# Design review: a three-helix contact surface on an OsmC family protein

The target is an OsmC family protein from Myxococcota, and the binder is a 75-residue minibinder.

Target sequence: MPAPFPHQYSATISRTFSSRARVEAPPRAPLHGGPSSEFDGDAASWSPEHLMLSSLGTCMLTTFEAFAARDEIEIASWNATVNGTVERTPEGLMFTSIVLCIEMAISGKVQNVERTLEDAKEYCLILNSLRVPVVIETQISTPAGLLELASMADGSGDLDRDQPLAS

Starting binder sequence: PSPAEQQRSLREFLELADEFLAWMEENGYPTRKMRRVRRFVARNPSLARRALNEMKALVLAAKNPEEIREVIDRL

In silico complex, binder last:
Amino acid sequence: MPAPFPHQYSATISRTFSSRARVEAPPRAPLHGGPSSEFDGDAASWSPEHLMLSSLGTCMLTTFEAFAARDEIEIASWNATVNGTVERTPEGLMFTSIVLCIEMAISGKVQNVERTLEDAKEYCLILNSLRVPVVIETQISTPAGLLELASMADGSGDLDRDQPLAS
Amino acid sequence: PSPAEQQRSLREFLELADEFLAWMEENGYPTRKMRRVRRFVARNPSLARRALNEMKALVLAAKNPEEIREVIDRL
């Protein structure tokens, strides 16, 4: 049972030697942040850009999981890449586009997945908190997709295409 | 996906497919079509990532007796 709203969260950011931004939110392990390499930072640091994109990706996954449980969908794998573009605009530097690419493999009542995804998009609080346009692209793999590959391998509808492959 | 990514996906697919084939044999399922899928994907590496993901979904489905029976019967 989720706790009643409002929920409150906090994080502490402190300056470190070498201009890093140490991010703390106990009991979680600290993060070492800093400017991105595009802004003359250390390429290994968690930049504000990477942290923001990561929060969106994480939120979409956890929200999808909650609705997947309701919809009797099991998740075999989830790989998401979040790509953002930062531009100079008349209002300043900002993200002008974000593309969230989700690749998932699922089983169970997979016919429910589009409803599951629609609800995840509606209830993803990070997505709802962003002004920047976010395009969400999904690739959904199911056990039925393997049946399609089997049909392609059998040459369904074209027996001549089912010739043994020559070495 | 890059050729390197295709080859990684292909290796993972082949390993998972071989594990599933062994499981099918232990449980008395015919394996002819799955072996053809394996060969087909090996000859078409651009399909490897898709095939790997679909294989992961199938392996997960195998943990549910009603779900796996339905899928295997259709293979």

All structures here are computed, and every change in binding reflects how a structure prediction model scores that variant's interface, not a laboratory measurement.

## Design 1: L58A

Leu58 sits on the binder's helix 3, where its side chain lies against Pro143 and Leu146 of a target helix. The edit trims this large hydrophobic residue to a methyl group.

The modelled interaction gets stronger, and L58A becomes part of the parent. Ala58 keeps Leu146 but loses Pro143, while the binder's Val71 gains the target's Leu147. Several contacts disappear: Arg50 with Leu149, Asn53's hydrogen bond to Glu103, and Glu54 with Leu146. The gain therefore doesn't come from more contacts; a likely reason is that the smaller side chain eases crowding between the helices.

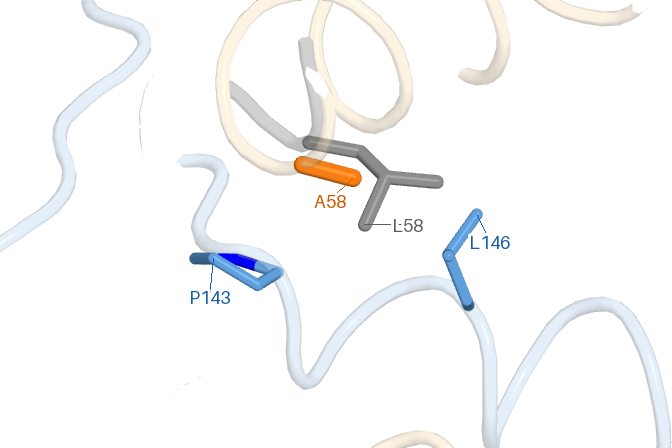
L58A beside the target's Pro143 and Leu146, with the old side chain in gray, the new one in orange and the target's residues in blue. Here and below, any dashes link polar atoms that lie close in one sampled model; the description keeps to bonds found in a majority of the models.

## Design 2: A57L

Ala57, next along helix 3, touches the target's Ala105, Thr142 and Pro143, where a strand, a loop and the start of a helix come together. The edit puts a bulkier hydrophobic side chain there.

By the model, this design is far less likely to bind, and the parent is unchanged. No reliable placement of the binder emerges, so Leu57's contacts can't be read. Leucine is as greasy as the site could ask for, so the probable problem is its size.

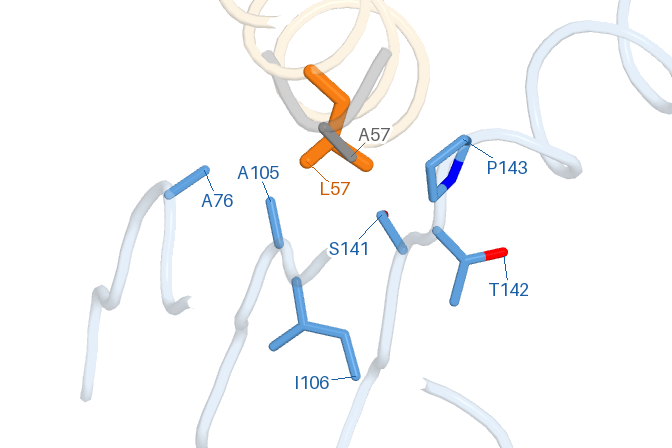
A57L near the target's Ala105, Thr142 and Pro143.

## Design 3: A58W

Position 58 now holds alanine, resting on the target's Leu146. The edit replaces it with tryptophan, the largest side chain, aromatic and mostly hydrophobic.

Predicted affinity is far lower, and Ala58 stays. Trp58 does reach both Pro143 and Leu146, and the binder's Leu60 picks up the target's Ile75. Meanwhile Arg36 loses Leu159 and Glu67 loses Gly108. Added contact at 58 evidently doesn't pay for itself. With alanine scoring above leucine and tryptophan far below alanine, the position seems to favor a small side chain.

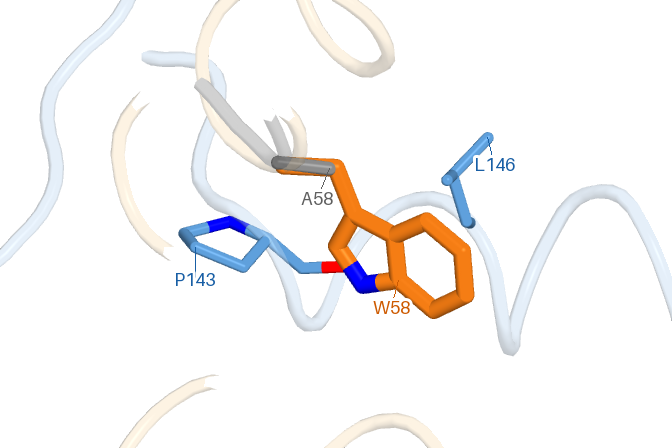
A58W near the target's Pro143 and Leu146.

## Design 4: A51L

Ala51 lies nearer the start of helix 3 and makes only slight contact with the target's Leu149. The edit extends it to leucine, which could in principle cover more of that hydrophobic neighbor.

The design scores far below the parent, which stands. The model finds no dependable arrangement of the two proteins, so there are no new contacts to interpret. Since leucine and Leu149 are chemically compatible, lack of room is the likelier cause.

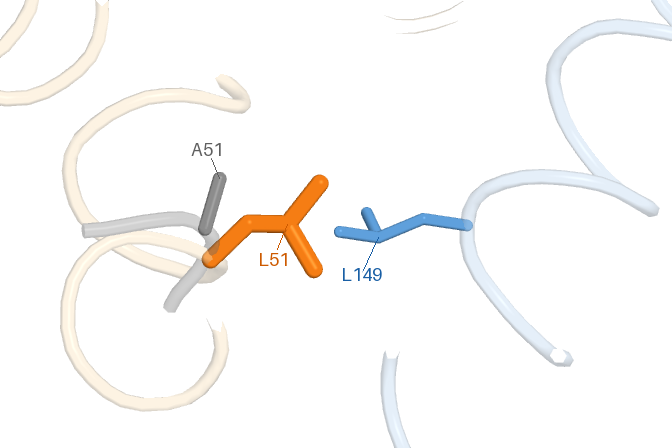
A51L near the target's Leu149.

## Design 5: L60A

Leu60, also on helix 3, lies against Glu74 and Ala76 on a target strand. The edit cuts it back to alanine, giving up most of its hydrophobic surface.

This design ranks better, and L60A joins L58A in the parent. Ala60 keeps only faint contact with Glu74, Ala76 and Ser107. Elsewhere, the binder's Lys33 forms a salt bridge with Asp154, while Glu67 loses Gly108. The contacts don't settle why this helps, though leucine's hydrophobic bulk may have been poorly matched to a site that includes the charged Glu74.

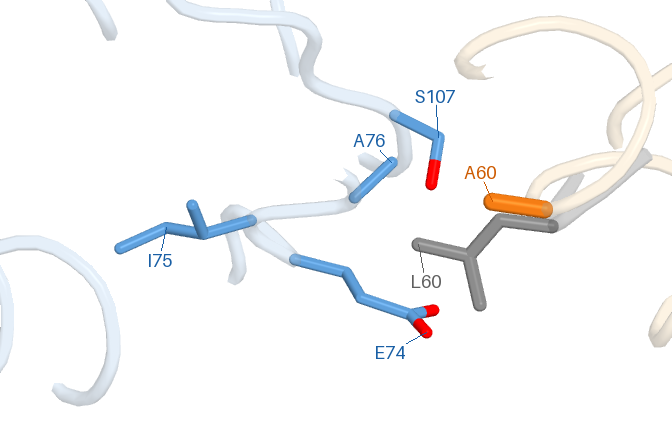
L60A near the target's Glu74, Ile75, Ala76 and Ser107.

## Design 6: A57L

The edit at position 57 is made again, now in a parent that carries alanine at both 58 and 60. Ala57 still touches the target's Ala105, Thr142 and Pro143.

The modelled interaction is again much weaker, and Ala57 is kept. As before, the predicted pose is too uncertain to give contacts. Smaller residues nearby on the same helix don't make leucine acceptable, which fits a limit on size at position 57 itself.

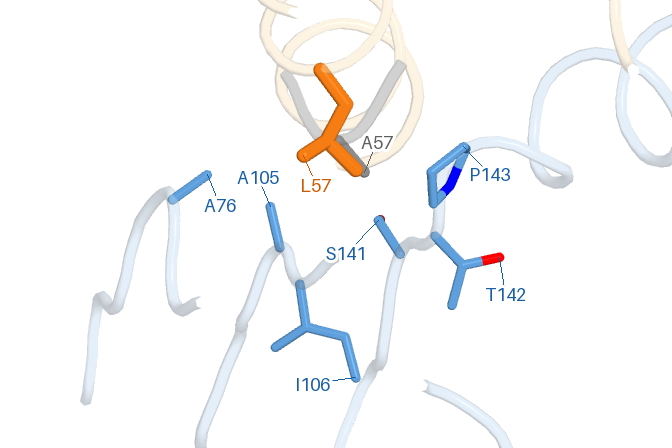
A57L in the parent with Ala58 and Ala60, near the target's Ala105, Thr142 and Pro143.

## Design 7: V71A

Val71 is on the binder's helix 4 and presses against the target's Pro143 and Leu147. The edit shortens it to alanine, which is still hydrophobic but covers less surface.

The model makes this design far less likely to bind, so valine remains. Ala71 has only a weak touch on Leu147 and none on Pro143. The binder also loses Phe20 against Leu146, Ala61 against Pro143, and the salt bridge from Lys33 to Asp154. The likely reason is lost hydrophobic contact: here, unlike at position 58, the larger side chain appears to be needed.

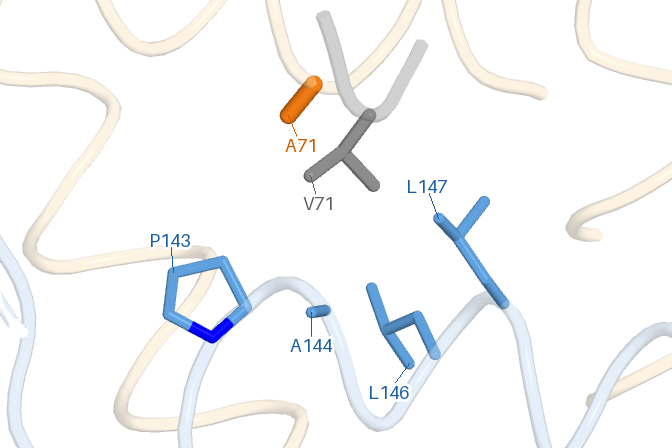
V71A near the target's Pro143, Ala144, Leu146 and Leu147.

## Design 8: E54I

Glu54, on helix 3, touches the target's Gly145 and Leu149, and its negative charge sits close to that of the target's Glu148. The edit swaps it for isoleucine, which is uncharged and hydrophobic.

Predicted affinity is higher, and E54I is carried forward with the two alanines. Ile54 meets Gly145, Leu146 and Leu149. On helix 4 and just beyond it, Glu67 regains Gly108, Val71 adds Ala144 and Leu75 adds Leu146. The salt bridge from Lys33 to Asp154 and Met55's contact with Leu146 are lost. The swap both removes a like-charge clash and adds hydrophobic contact; either could explain the gain, and this design can't separate them.

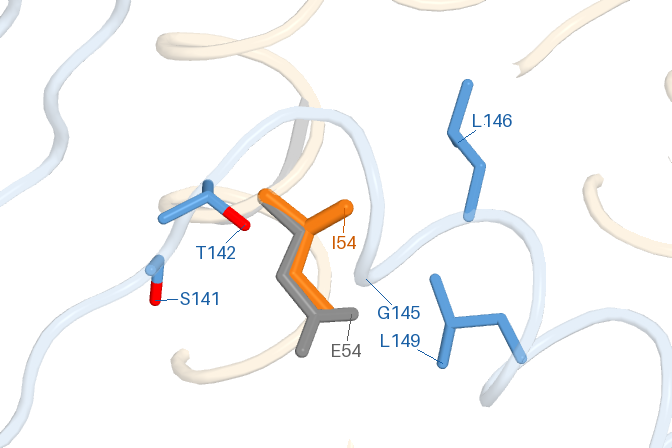
E54I near the target's Gly145, Leu146 and Leu149.

## Design 9: R43Q

Arg43, near the end of helix 2, forms a salt bridge with the target's Asp158. The edit to glutamine keeps a polar side chain but removes the positive charge.

The score barely moves, and the parent keeps its arginine. Gln43 only grazes Asp158, so the salt bridge is gone. The model seems to give that charge pair little weight, perhaps because it adds little to an interface held together elsewhere.

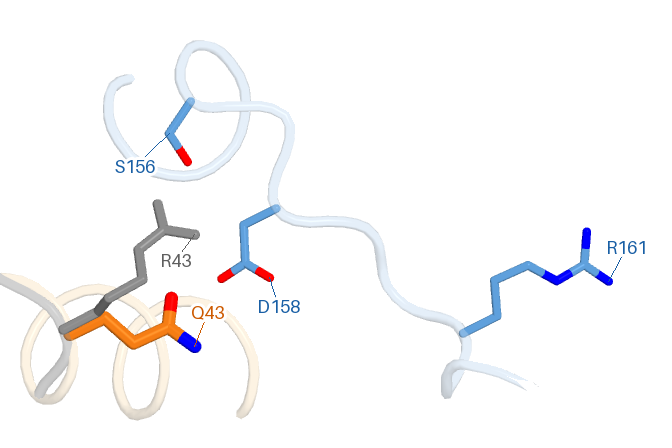
R43Q near the target's Ser156, Asp158 and Arg161.

## Design 10: L75R

Leu75 is the binder's last residue, in the loop after helix 4, and it rests on the target's Leu146 and Leu147. The edit places a long, positively charged side chain there.

This design ranks worse than the parent, which is retained. Arg75 has no lasting contact with the target, and two hydrophobic contacts go as well: the binder's Met34 with Leu146 and Ile68 with Pro143. A charged group is a poor substitute for leucine beside two target leucines, which probably accounts for the drop.

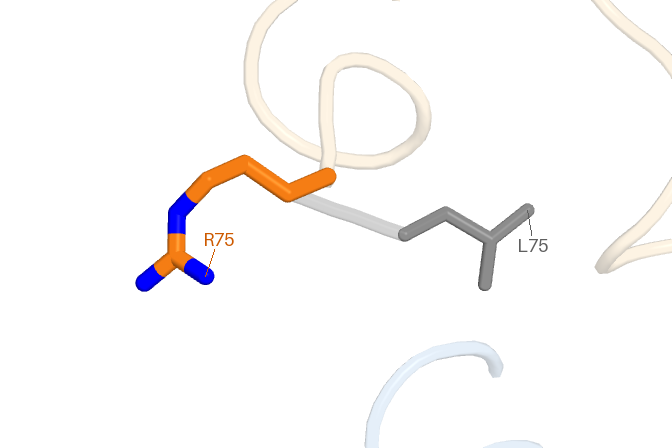
L75R, with the old binder laid onto the new pose; no target residue is close enough to be drawn.

## Design 11: R43N

Position 43 is edited again, from the arginine paired with the target's Asp158 to asparagine, which is shorter than glutamine and also uncharged.

The design scores level with the parent, and Arg43 stays. Asn43 makes only marginal contact with Asp158, and the binder's Arg49 no longer lies against Glu103. As with glutamine, losing the salt bridge costs little in the model, so the charge looks optional here.

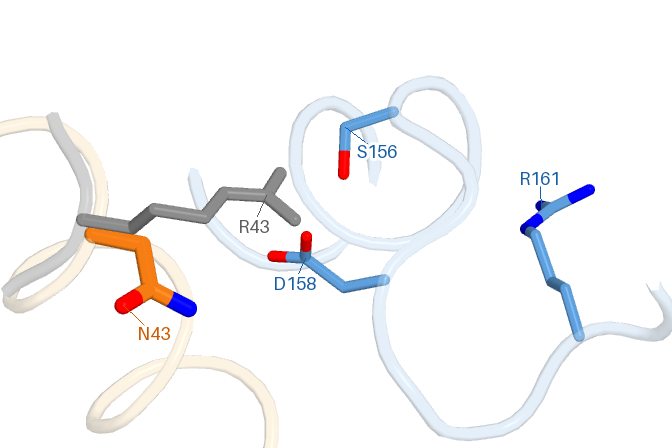
R43N near the target's Ser156, Asp158 and Arg161.

## Design 12: R74A

Arg74, at the end of helix 4, lies against the target's Leu147. The edit removes its charge and most of its length.

There is no real change in the predicted interaction, and the edit is not carried forward. Ala74 still touches Leu147. The simplest reading is that the arginine's charge has no partner on the target, so little is lost with it.

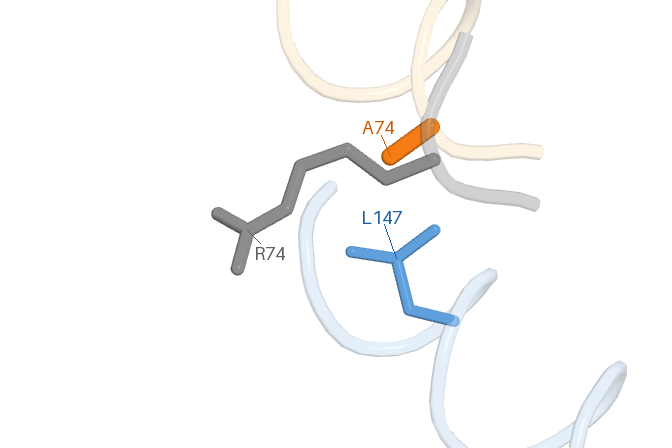
R74A near the target's Leu147.

## Design 13: A57Q

Ala57 still fits against the target's Ala105, Thr142 and Pro143. This time the edit brings in glutamine, which is longer than alanine and polar.

The modelled interaction becomes far weaker, and alanine holds its place. Gln57 keeps all three contacts and adds Ile106, yet the binder's Glu67 loses both Ser107 and Gly108. Leucine and glutamine differ in polarity but are both much larger than alanine, so size is the reason that fits both.

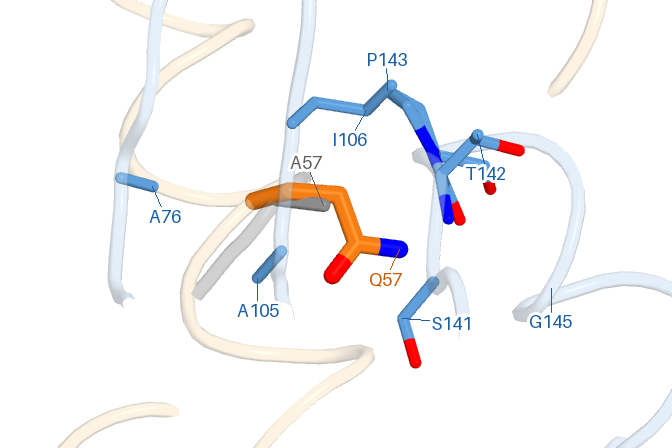
A57Q near the target's Ala105, Ile106, Thr142 and Pro143.

## Design 14: K56Q

Lys56, on helix 3, skims the target's Ala76, Ser77 and Ala105 without holding firmly to any of them. The edit exchanges its positive charge for a neutral amide.

The design ranks about even with the parent, which keeps lysine. Gln56 forms a hydrogen bond with Ser77, and the binder's Arg32 gains a salt bridge to Asp160. Neither addition lifts the score; polar contacts at the edge of an interface often bring little net gain, because both partners must give up water.

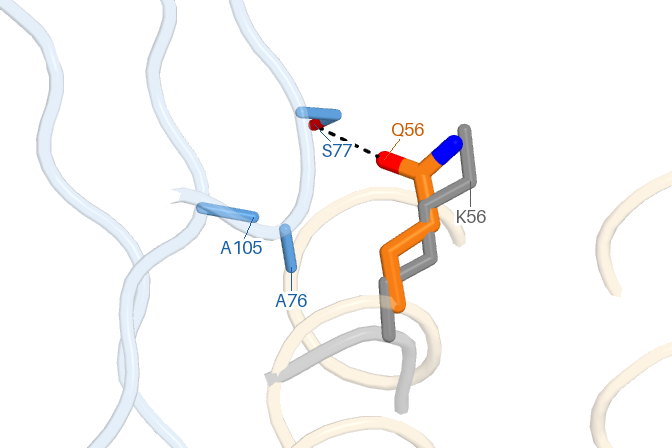
K56Q near the target's Ala76, Ser77 and Ala105.

## Design 15: T31E

Thr31, on helix 2, has no steady contact with the target. The edit replaces this small polar residue with a negatively charged glutamate.

Predicted affinity falls sharply, and threonine is kept. Glu31 doesn't touch the target either, but the surrounding contacts shift. The binder's Phe40 moves onto Leu146, Leu149 and Ala150, while Met34 loses Leu146, Arg36 loses Ala153 and Val37 loses Leu149. The helix is evidently placed differently, but the contacts don't show why this edit should cause it.

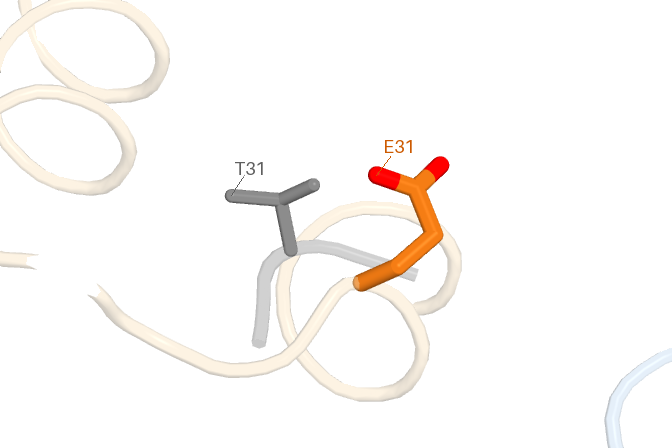
T31E, with the old binder laid onto the new pose; no target residue is close enough to be drawn.

## Design 16: R32M

Arg32, the next residue on helix 2, makes slight contact with Asp162 in a target loop. The edit gives methionine, similar in length but uncharged and hydrophobic.

By the model, binding is about as likely as before, and the parent stands. Met32 has no steady target contact. Arginine's hold on Asp162 was weak to begin with, which probably explains why losing it matters so little.

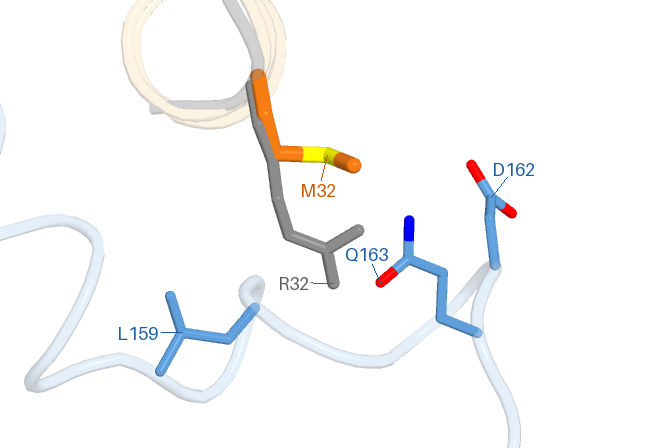
R32M near the target's Leu159, Asp162 and Gln163.

## Design 17: A51K

In the current parent, Ala51 rests on the target's Leu149. The edit introduces lysine, which is long and positively charged.

The design scores far below the parent, and Ala51 remains. The model gives no trustworthy pose, so lysine's contacts are unknown. Leucine failed to improve this position too, and the two share bulk rather than charge, which again points to size.

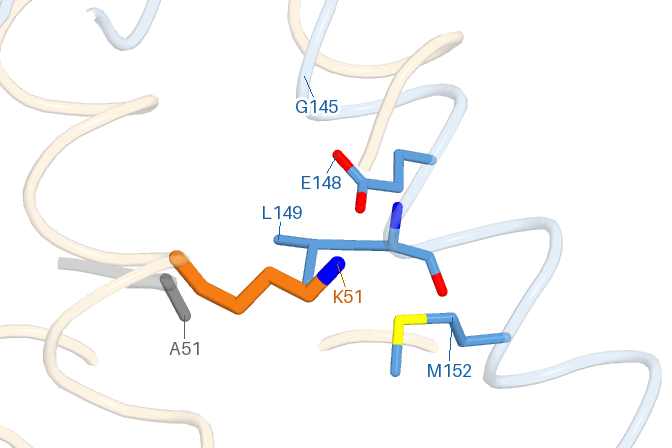
A51K, laid onto the earlier design's pose, near the target's Gly145, Glu148, Leu149 and Met152.

## Design 18: A51S

The last edit at position 51 turns the same alanine, still resting on Leu149, into serine, which is only slightly larger but carries a polar hydroxyl.

The score is essentially unchanged, and the parent keeps alanine. Ser51 retains the contact with Leu149. A little polarity is evidently tolerated where bulk isn't, consistent with a tight fit between this part of helix 3 and the target.

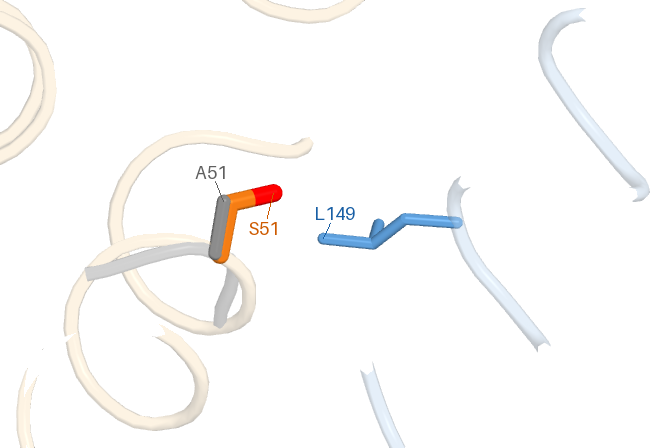
A51S near the target's Leu149.

## The best design

The best design combines L58A/L60A/E54I, and the model ranks it far above the starting binder.

Final binder sequence: PSPAEQQRSLREFLELADEFLAWMEENGYPTRKMRRVRRFVARNPSLARRALNIMKAAVAAAKNPEEIREVIDRL

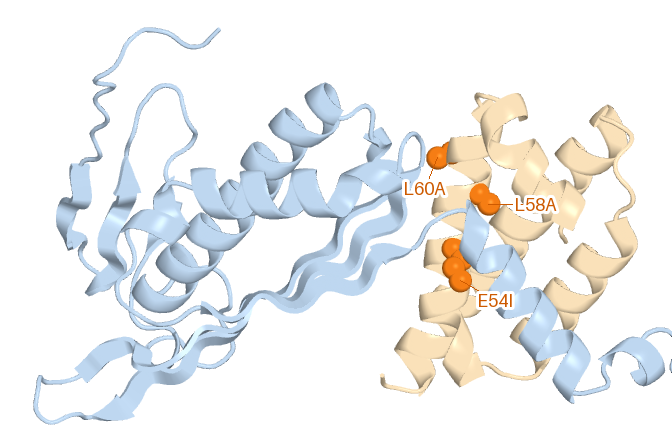
The whole final complex, with the target in pale blue, the binder in pale orange and the side chains that differ from the start shown as orange spheres.

## What this target wants from a binder

The predictions favor a closely fitted helix 3 against the target helix that begins at Pro143. Binder positions 51 and 57 should stay small: alanine or serine serves at 51, and only alanine has held up at 57, where both a hydrophobic and a polar larger residue score far worse. Position 58 also favors alanine over leucine or tryptophan. Alanine beats leucine at 60, though with no other residue tried there, the reason is less certain.

Around these small residues, the target's Pro143, Leu146, Leu147 and Leu149 call for well-placed hydrophobic side chains. Valine at 71 is strongly preferred to alanine, and leucine at 75 to arginine. Isoleucine at 54 improves on glutamate, whether by removing negative charge near Glu148, by adding hydrophobic contact, or both.

The rim is more forgiving. Arg43 can lose its salt bridge to Asp158 at little predicted cost, and the edits tried at 32, 56 and 74 are close to neutral, leaving room to adjust other properties. In the final model, Arg36, Arg49 and Arg50 pair with the target's Asp154, Glu103 and Glu148, but none of the three was varied, so their importance is untested.

What to avoid, then, is bulk at 51, 57 and 58, a shortened side chain at 71, and charge at 75. Glutamate at 31 is also best avoided, a reminder that a residue without target contacts can still matter to the predicted pose.